# Nanobody variants against a Chromatiaceae calcium-binding protein

The target is a calcium-binding protein from Chromatiaceae.

Target sequence: MPKHQIDEEREERIETEVLVDTYNDEEAVAGWSCYLGEKLSFPFQARCIKESQRSPLKLGETVQVLGMINDDECLTDMAVEVAWAGRTCGVPLSHLQGIDVDEQTAEAIADWQYWLASGNRL

Starting nanobody binder, numbered sequentially along the chain: QVQLQESGGGLVQAGGSLRLSCAASGRTFKDLSIGWFRQAPGKEREFVAAVDAFDGSTYYADSVKGRFTISRDNAKNTVFLQMNSLKPEDTAVYYCAGAYPVVEPSRESWYDYWGKGTQVTVSS

In silico complex, binder last:
């Protein structure tokens, strides 16, 4: 069951800008990677909104997001490289909330979160 | 960038009503969770009410439940706080705050965008 209200404008944007001409899971991954890579204005500040065993981040912790991680063929989540504690690490974009980001970045992050919240998976 | 502007504050007698508005700039308003906080003189700012971006869930401080109603109109980029049955202890500066999804709507540290506040004064 979706955990959000249906957003027809966002549905149309995802269909026509993200998943256009996609016919399988691999093409959908490429579509999201391309869309997010184009729309997100790196670097930006973000706050951790979800913890996991595979990430060192704690809820509320602030990081600088540096870019998309493009070579992770085994993961089904869009991952980003973050600067954290004097080093860098990869974390799922879905675990982050943008802080003071431009509207293009905010919209793209929300598009990804919306798509996941609709029950979709890569 | 998102900017928030409160309006609707003023002087009202106890038992009366006021409706506060929080207008937001920008096309990403529908993705913002919006909260209202208030600060009385000499006290720390406290949570009043919030409305979530995705599912429209609402949250209220115990002190205002049943008297205040938060609502949003995404077409007008505006959140409203309807305040009924006002009491002198509701006197405060009311702040509108926003963030792109929050984990705990009642904690002010999750909110990044803040209005300048509007004064609400409830006379006895």
């Amino acid at each position: 069951m979706p955990k959000h209200q249906i957003d027809e404008e966002r549905e149309e944007r995802i269909e026509t800008e993200v998943l256009v001409d996609t016919y399988n899971d691999e093409e959908a991954v490429a579509g999201w990677s391309c869309y997010l890579g184009e729309k997100l204005s790196f670097p930006f500040q973000a706050r951790c909104i979800k913890e996991s065993q595979r990430s060192p981040l704690k809820l509320g912790e602030t990081v600088q997001v540096l870019g998309m991680i493009n070579d992770d063929e085994c993961l089904t989540d869009m991952a980003v490289e973050v600067a954290w504690a004097g080093r860098t690490c990869g974390v799922p974009l879905s675990h982050l909330q943008g802080i003071d980001v431009d509207e293009q970045t905010a919209e793209a992050i929300a598009d990804w979160q919306y798509w996941l919240a609709s029950g979709n998976r890569l | 960038q998102v900017q928030l502007q409160e309006s609707g504050g003023g002087l009202v007698q106890a038992g009366g009503s006021l409706r506060l508005s929080c207008a937001a700039s920008g096309r990403t308003f529908k993705d913002l969770s919006i909260g209202w906080f208030r600060q009385a003189p000499g006290k720390e700012r406290e949570f009043v009410a919030a409305v979530d971006a995705f599912d429209g869930s609402t949250y209220y401080a115990d002190s205002v439940k049943g008297r205040f109603t938060i609502s949003r109109d995404n077409a007008k980029n505006t959140v409203f706080l309807q305040m009924n049955s006002l009491k002198p202890e509701d006197t405060a500066v009311y702040y509108c705050a926003g963030a792109y999804p929050v984990v705990e709507p009642s904690r002010e540290s999750w909110y990044d965008y803040w209005g300048k506040g509007t004064q609400v004064t409830v006379s006895s």

Every structure and binding outcome here is computed rather than measured.

## The target's N-terminal loop and Arg47 strand

Is F54E with D112V a neutral change as far as binding goes?

Result: No, it is predicted to be highly detrimental, and the starting design remains the baseline. The binder's Phe54, in CDR2, packs against the target's His4 and forms a backbone hydrogen bond with Gln5. Its Asp112, in CDR3, forms a salt bridge with the target's Arg47, which valine cannot do. The variant yields no reliable binding geometry, so neither mutation can be singled out.

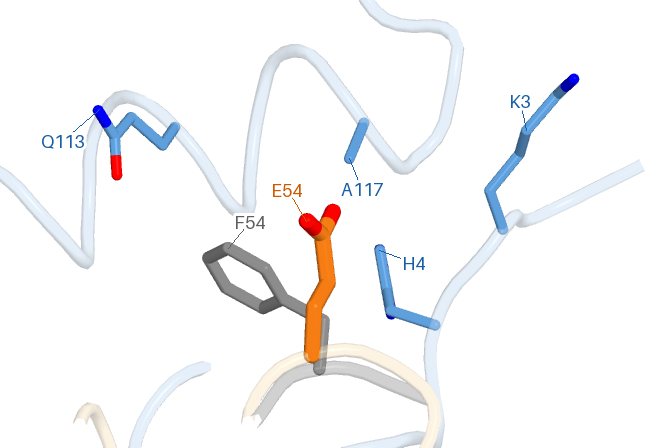
F54E laid onto the baseline pose near target Lys3, His4, Gln113 and Ala117, with the old side chain gray, the new one orange and target residues blue. Only one of the repeated predictions is pictured each time, with dashes for its possible hydrogen bonds; only those that persist from model to model count as bonds in the text.

What do D55Q and W110Y do to the binder's affinity for the target?

Result: They lower the predicted affinity. In CDR2, Gln55 packs against the target's His4, which Asp55 only grazes, but the binder's Phe54 loses that contact. In CDR3, Trp110 covers the target's Arg47, Ile49 and Gly60, whereas Tyr110 keeps only Arg47 and adds a backbone hydrogen bond to Gln97. The binder's Thr28 also loosens its hold on the target's Glu103 and Glu107, so the cost may be spread across the interface.

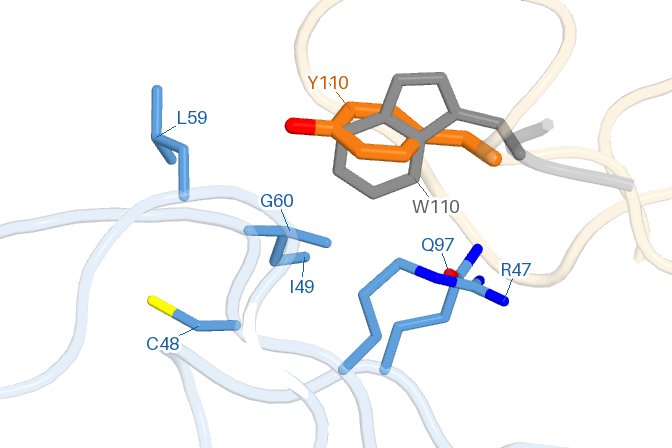
W110Y beside target Arg47, Ile49, Gly60 and Gln97.

Do K30R and D112R together make the binder–target association less stable?

Result: Yes, far less stable in the model, with no dependable pose. The baseline's Lys30, in CDR1, forms salt bridges with the target's Asp7 and Glu9, and arginine preserves its charge. D112R instead reverses the charge facing the target's Arg47. Repulsion there is plausible, though the pair cannot establish it.

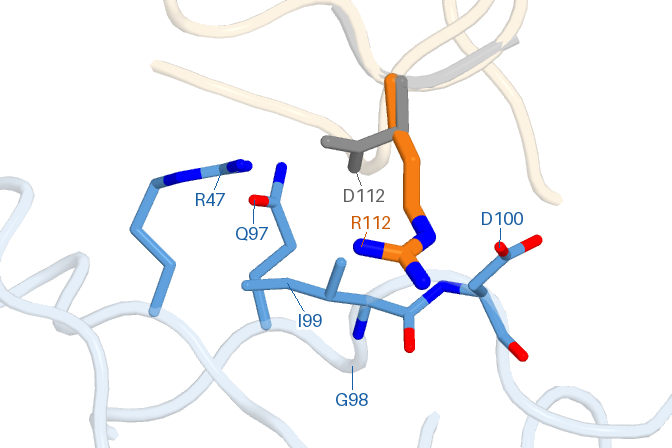
D112R laid onto the baseline pose near target Arg47, Gln97 and Asp100.

My colleague thinks the F54H and Y113W variant binds more poorly than the baseline. Is that true?

Result: Yes, it is predicted to bind much more poorly, and cannot be placed with confidence. Histidine puts a more polar ring against the target's His4. In CDR3, Tyr113 packs on the target's Asp100 and hydrogen-bonds to its backbone, while tryptophan is bulkier and lacks the hydroxyl. Either mutation could be responsible.

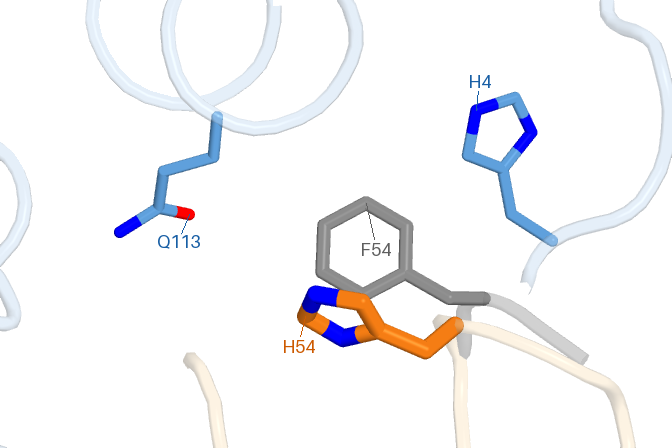
F54H laid onto the baseline pose near target His4 and Gln113.

## Around the target's Glu103, His4 and Ile49

True or false: with G26L and F54L, the binder no longer binds as well as the baseline.

Result: False; predicted binding improves, and this variant becomes the baseline. In CDR1, Leu26 packs against the target's Glu103, which glycine hardly reaches. Leu54 has no consistent contact in place of those made by Phe54, and the binder's Lys30 stops packing on the target's Asp7. The added surface at position 26 may explain the gain, but it is not tested alone.

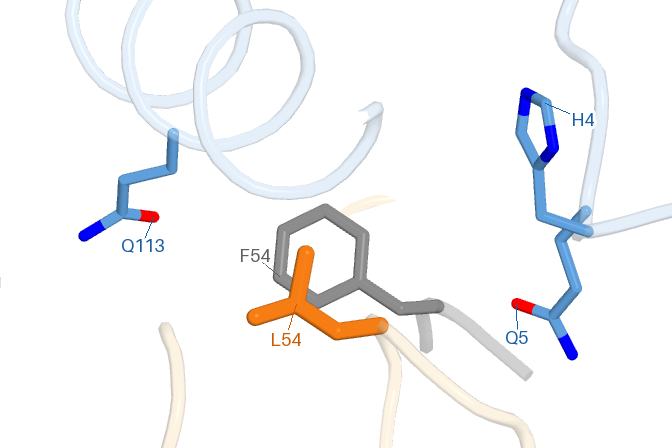
F54L beside target His4, Gln5 and Gln113.

Does P101A leave binding unchanged?

Result: No, predicted binding goes up, and the mutation joins the baseline. Pro101, in CDR3, makes a backbone hydrogen bond to the target's Gln97; Ala101 instead packs on Gln97 and Ile49. The binder's Leu54 now engages the target's His4, Gln5 and Tyr114, although its Thr28 leaves the target's Ala106. Removing proline's backbone constraint may let the binder settle more closely.

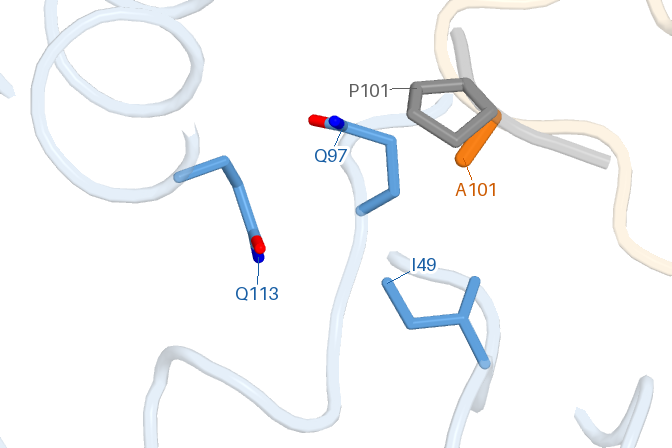
P101A beside target Ile49, Gln97 and Gln113.

Is R107I neutral for binding?

Result: Yes, it is predicted to be about neutral, and the baseline keeps Arg107. Neither arginine nor isoleucine at this CDR3 position touches the target consistently, which probably explains why losing the charge matters so little.

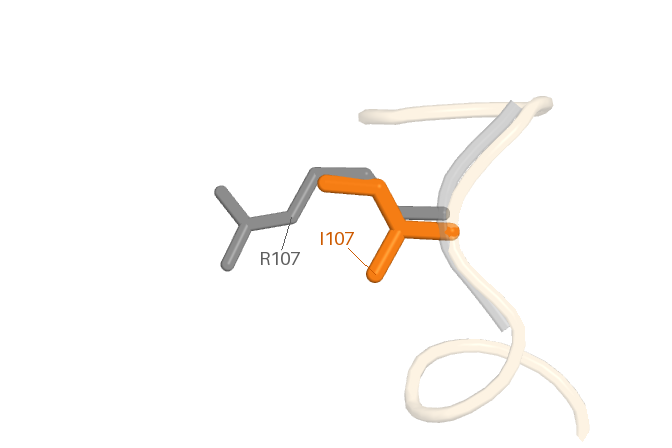
R107I, with no target residue close enough to be drawn.

What do D55W and W110Q do to affinity?

Result: They raise the predicted affinity, and both enter the baseline. Trp55 packs on the target's Lys3 and Ala117, offering a broad nonpolar face where aspartate makes only glancing contact. Gln110 keeps the target's Arg47 but gives up tryptophan's packing on Ile49, Leu59 and Gly60, so that coverage is evidently dispensable here.

The binder's framework residue Asn74 also gains a hydrogen bond to the target's Gln5. The binder's Tyr100 moves from the target's Gln97 to Val101, and its Ala101 trades packing on Ile49 for a backbone hydrogen bond to Arg47. The credit belongs to the pair of mutations.

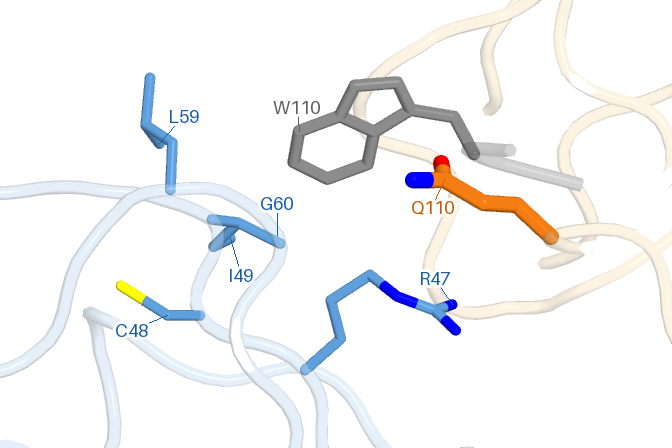
W110Q beside target Arg47, Ile49, Leu59 and Gly60.

## The target's helical face and its neighbors

Does D31Y make the association less stable?

Result: Yes, predicted stability falls sharply, and no credible pose emerges. Asp31, in CDR1, forms a salt bridge with the target's Arg10 and packs on Ala110. Tyrosine removes the charge and adds a large ring, so lost attraction, crowding or both are likely causes.

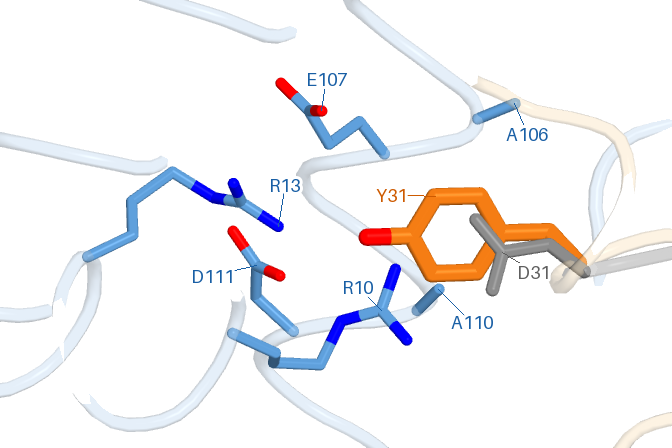
D31Y laid onto the baseline pose near target Arg10, Glu107 and Ala110.

A colleague expects the Y100T variant to bind more poorly than the baseline. Do you agree?

Result: Yes, predicted binding is far weaker, with no trustworthy pose. Tyr100, in CDR3, rests on the target's nonpolar Val101 and Ala106. Threonine is short and branched, and probably cannot fill the space occupied by the ring.

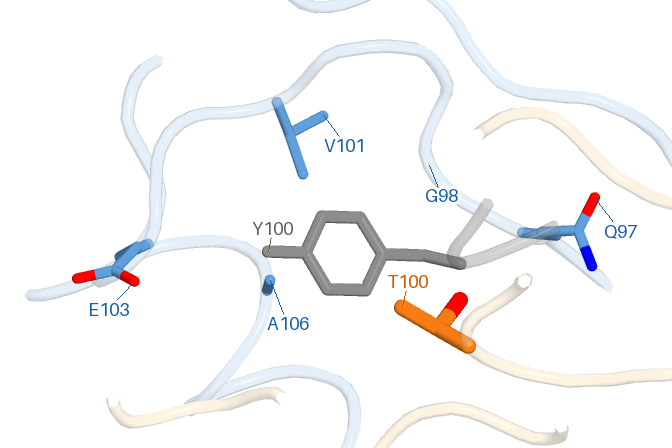
Y100T beside target Gln97, Val101 and Ala106.

True or false: with W55D and A101R, the binder no longer matches the baseline's affinity.

Result: True, it is predicted to bind much less well. Asp55 merely brushes the target's Lys3 and His4, losing tryptophan's packing on Lys3 and Ala117. Arg101 packs on the target's Ile49 and Gln97, and its backbone hydrogen bond goes to Gln97 rather than Arg47. The binder's Asp112 regains its salt bridge with Arg47, but its Val103 leaves the target's Arg47 and Leu59, and its Asn74 releases Gln5. The new contacts apparently fail to repay these losses.

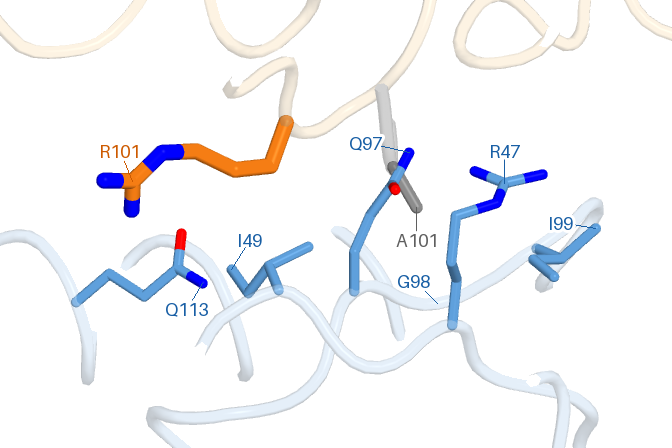
A101R beside target Arg47, Ile49 and Gln97.

Does R27Y leave binding unchanged?

Result: Yes, predicted binding is about the same, and the baseline retains Arg27. Both side chains at this CDR1 position pack on the target's Glu103, and the backbone hydrogen bond to it survives. Tyrosine replaces the salt bridge to Glu107 with packing and adds a hydrogen bond to the backbone of Gln104, seemingly an even trade.

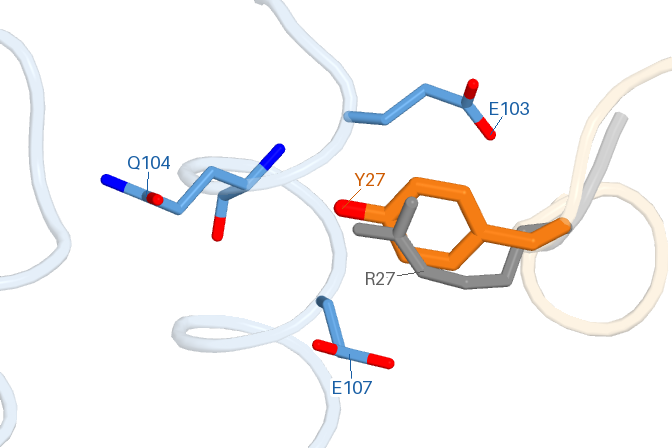
R27Y beside target Glu103, Gln104 and Glu107.

Is T28Q a neutral change for binding?

Result: No, it is predicted to be very detrimental. Thr28, in CDR1, hydrogen-bonds to the target's Glu103 through both backbone and side chain. Gln28 still packs on Glu103 and Glu107 but loses those bonds, and the binder's Arg27 also loses its hold on Glu103. Threonine's short reach seems to position a hydroxyl where glutamine's longer amide cannot substitute.

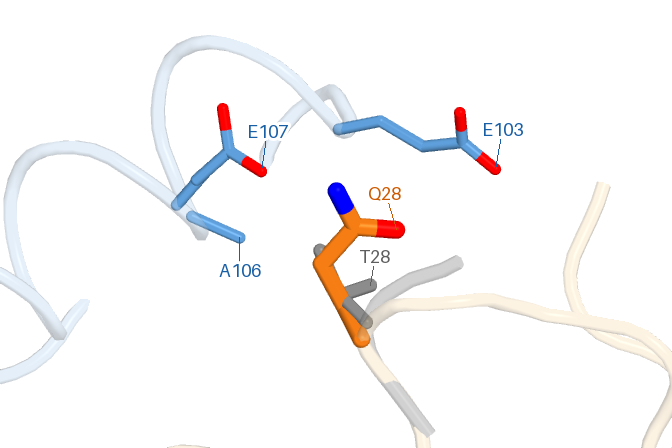
T28Q beside target Glu103, Ala106 and Glu107.

What do W55D and Y100F do to affinity?

Result: They greatly lower the predicted affinity. Phe100 keeps tyrosine's packing on the target's Val101 and Ala106 and adds Gln97, while the binder's Val103 gains the target's Gly60. Asp55, however, only skims the target's Lys3, and the neighboring Leu54 loses the target's His4, Tyr114 and Ala117. W55D is the likelier culprit, though it is not isolated.

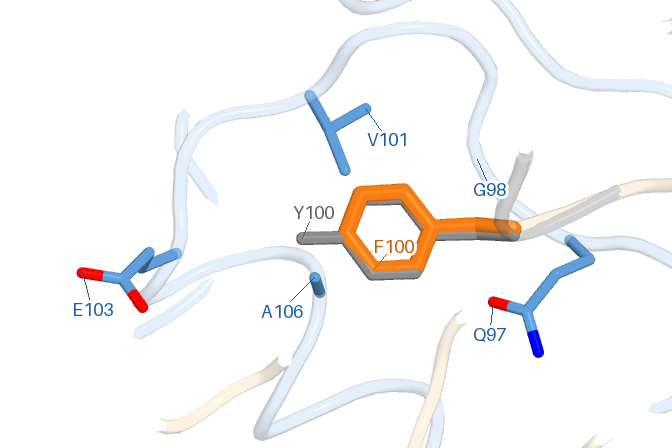
Y100F beside target Gln97, Val101 and Ala106.

## The target's Tyr114 patch, Asp100 loop and Arg10 region

Do L26G and L54F make the association less stable?

Result: Yes, the modelled association is less stable. Gly26 gives up leucine's packing on the target's Glu103. Leu54 sits against the target's His4, Gln113, Tyr114 and Ala117, whereas Phe54 keeps Gln113 and Tyr114 and shifts toward Ala110. The binder's Asn74 also loses its bond to the target's Gln5. This reversal supports the leucines as a pair.

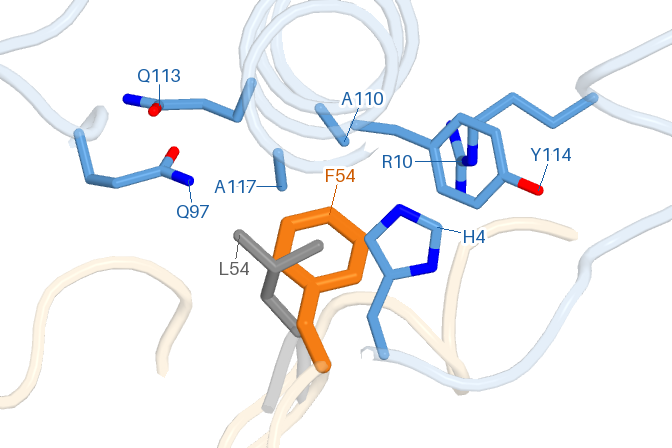
L54F beside target His4, Ala110, Gln113, Tyr114 and Ala117.

Is my colleague correct that the Y100F and Y113F variant binds more poorly than the baseline?

Result: Yes, predicted binding is weaker. Each mutation removes a hydroxyl. Phe100 still packs on the target's Val101 and Ala106, but Phe113 loses tyrosine's hydrogen bond to the target's Asp100 and scarcely meets it. The contacts point toward position 113, without proving Y100F harmless.

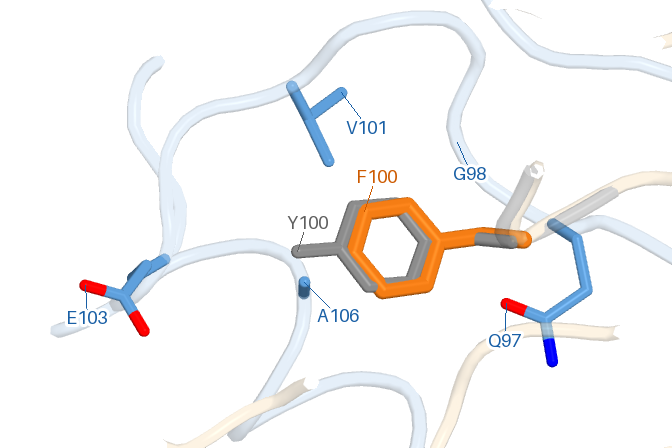
Y100F among target Gln97, Val101, Glu103 and Ala106.

True or false: with D31N and Y113I, the binder no longer binds as well as the baseline.

Result: True, predicted binding is far poorer, and the pose is unresolved. Asparagine is similar in size to aspartate but cannot form its salt bridge with the target's Arg10. Isoleucine lacks the ring and hydroxyl that engage the target's Asp100. Either loss could matter.

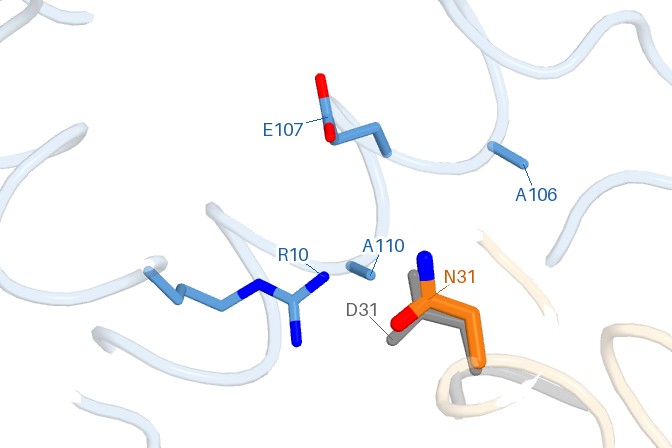
D31N laid onto the baseline pose near target Arg10 and Ala110.

Do K30R and L54F leave binding unchanged?

Result: No, predicted binding goes down, and the baseline stands. Arg30 keeps lysine's salt bridges to the target's Asp7 and Glu9, and Phe54 touches the same target residues as leucine. These contacts do not explain the decline. The binder's Asn74 again loses its bond to the target's Gln5, hinting that Phe54 may disturb the local fit.

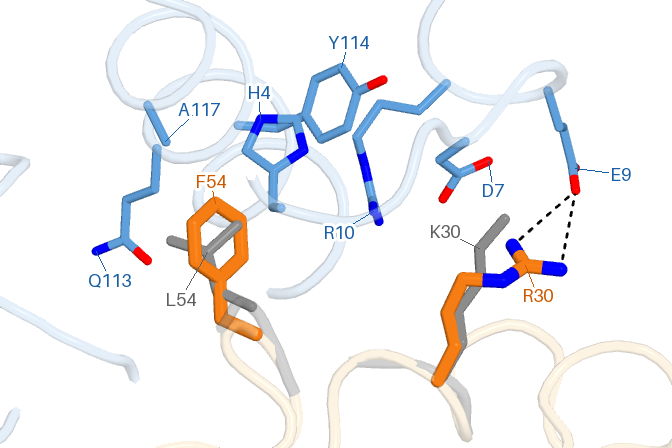
L54F and K30R beside target His4, Asp7, Glu9, Arg10, Gln113, Tyr114 and Ala117.

## What this target wants from a binder

The best design carries G26L, F54L, D55W, P101A and W110Q. It has a confidently modelled interface and is predicted to bind far better than the starting nanobody.

Final sequence: QVQLQESGGGLVQAGGSLRLSCAASLRTFKDLSIGWFRQAPGKEREFVAAVDALWGSTYYADSVKGRFTISRDNAKNTVFLQMNSLKPEDTAVYYCAGAYAVVEPSRESQYDYWGKGTQVTVSS

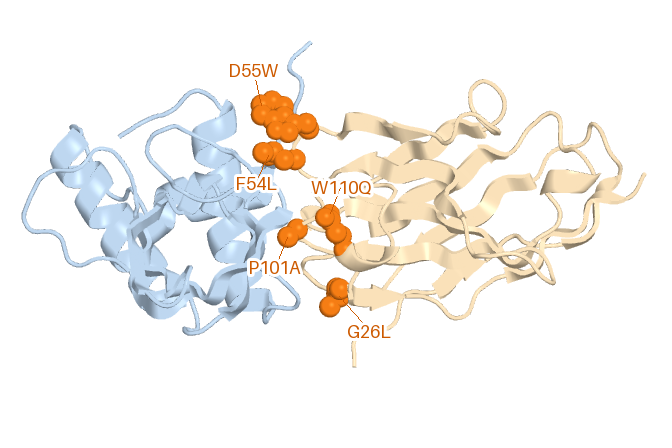
The whole final complex, with the target pale blue, the binder pale orange and side chains that differ from the start as orange spheres.

In CDR1, the predictions favor Thr28 for hydrogen bonding to the target's Glu103 and Asp31 for pairing with its Arg10. Leu26 adds packing on Glu103, and Lys30 complements the target's Asp7 and Glu9. Position 27 accepts arginine or tyrosine.

In CDR2, they favor nonpolar Leu54 and broad Trp55 against the patch formed by the target's Lys3, His4, Gln113, Tyr114 and Ala117. Both preferences rest on paired mutations.

In CDR3, they favor an aromatic ring at 100 over the target's Val101 and Ala106, a small alanine at 101, and probably tyrosine's hydroxyl at 113 beside the target's Asp100. Glutamine suffices at 110, and position 107 tolerates isoleucine. Asp112 ends up bonded to the backbone of the target's Asp100; both variants replacing it fare badly, though each has another mutation.

The predictions argue most directly against glutamine at 28, tyrosine at 31 and threonine at 100. With less certainty, they also disfavor aspartate at 55, removing the charge at 31 and replacing Tyr113.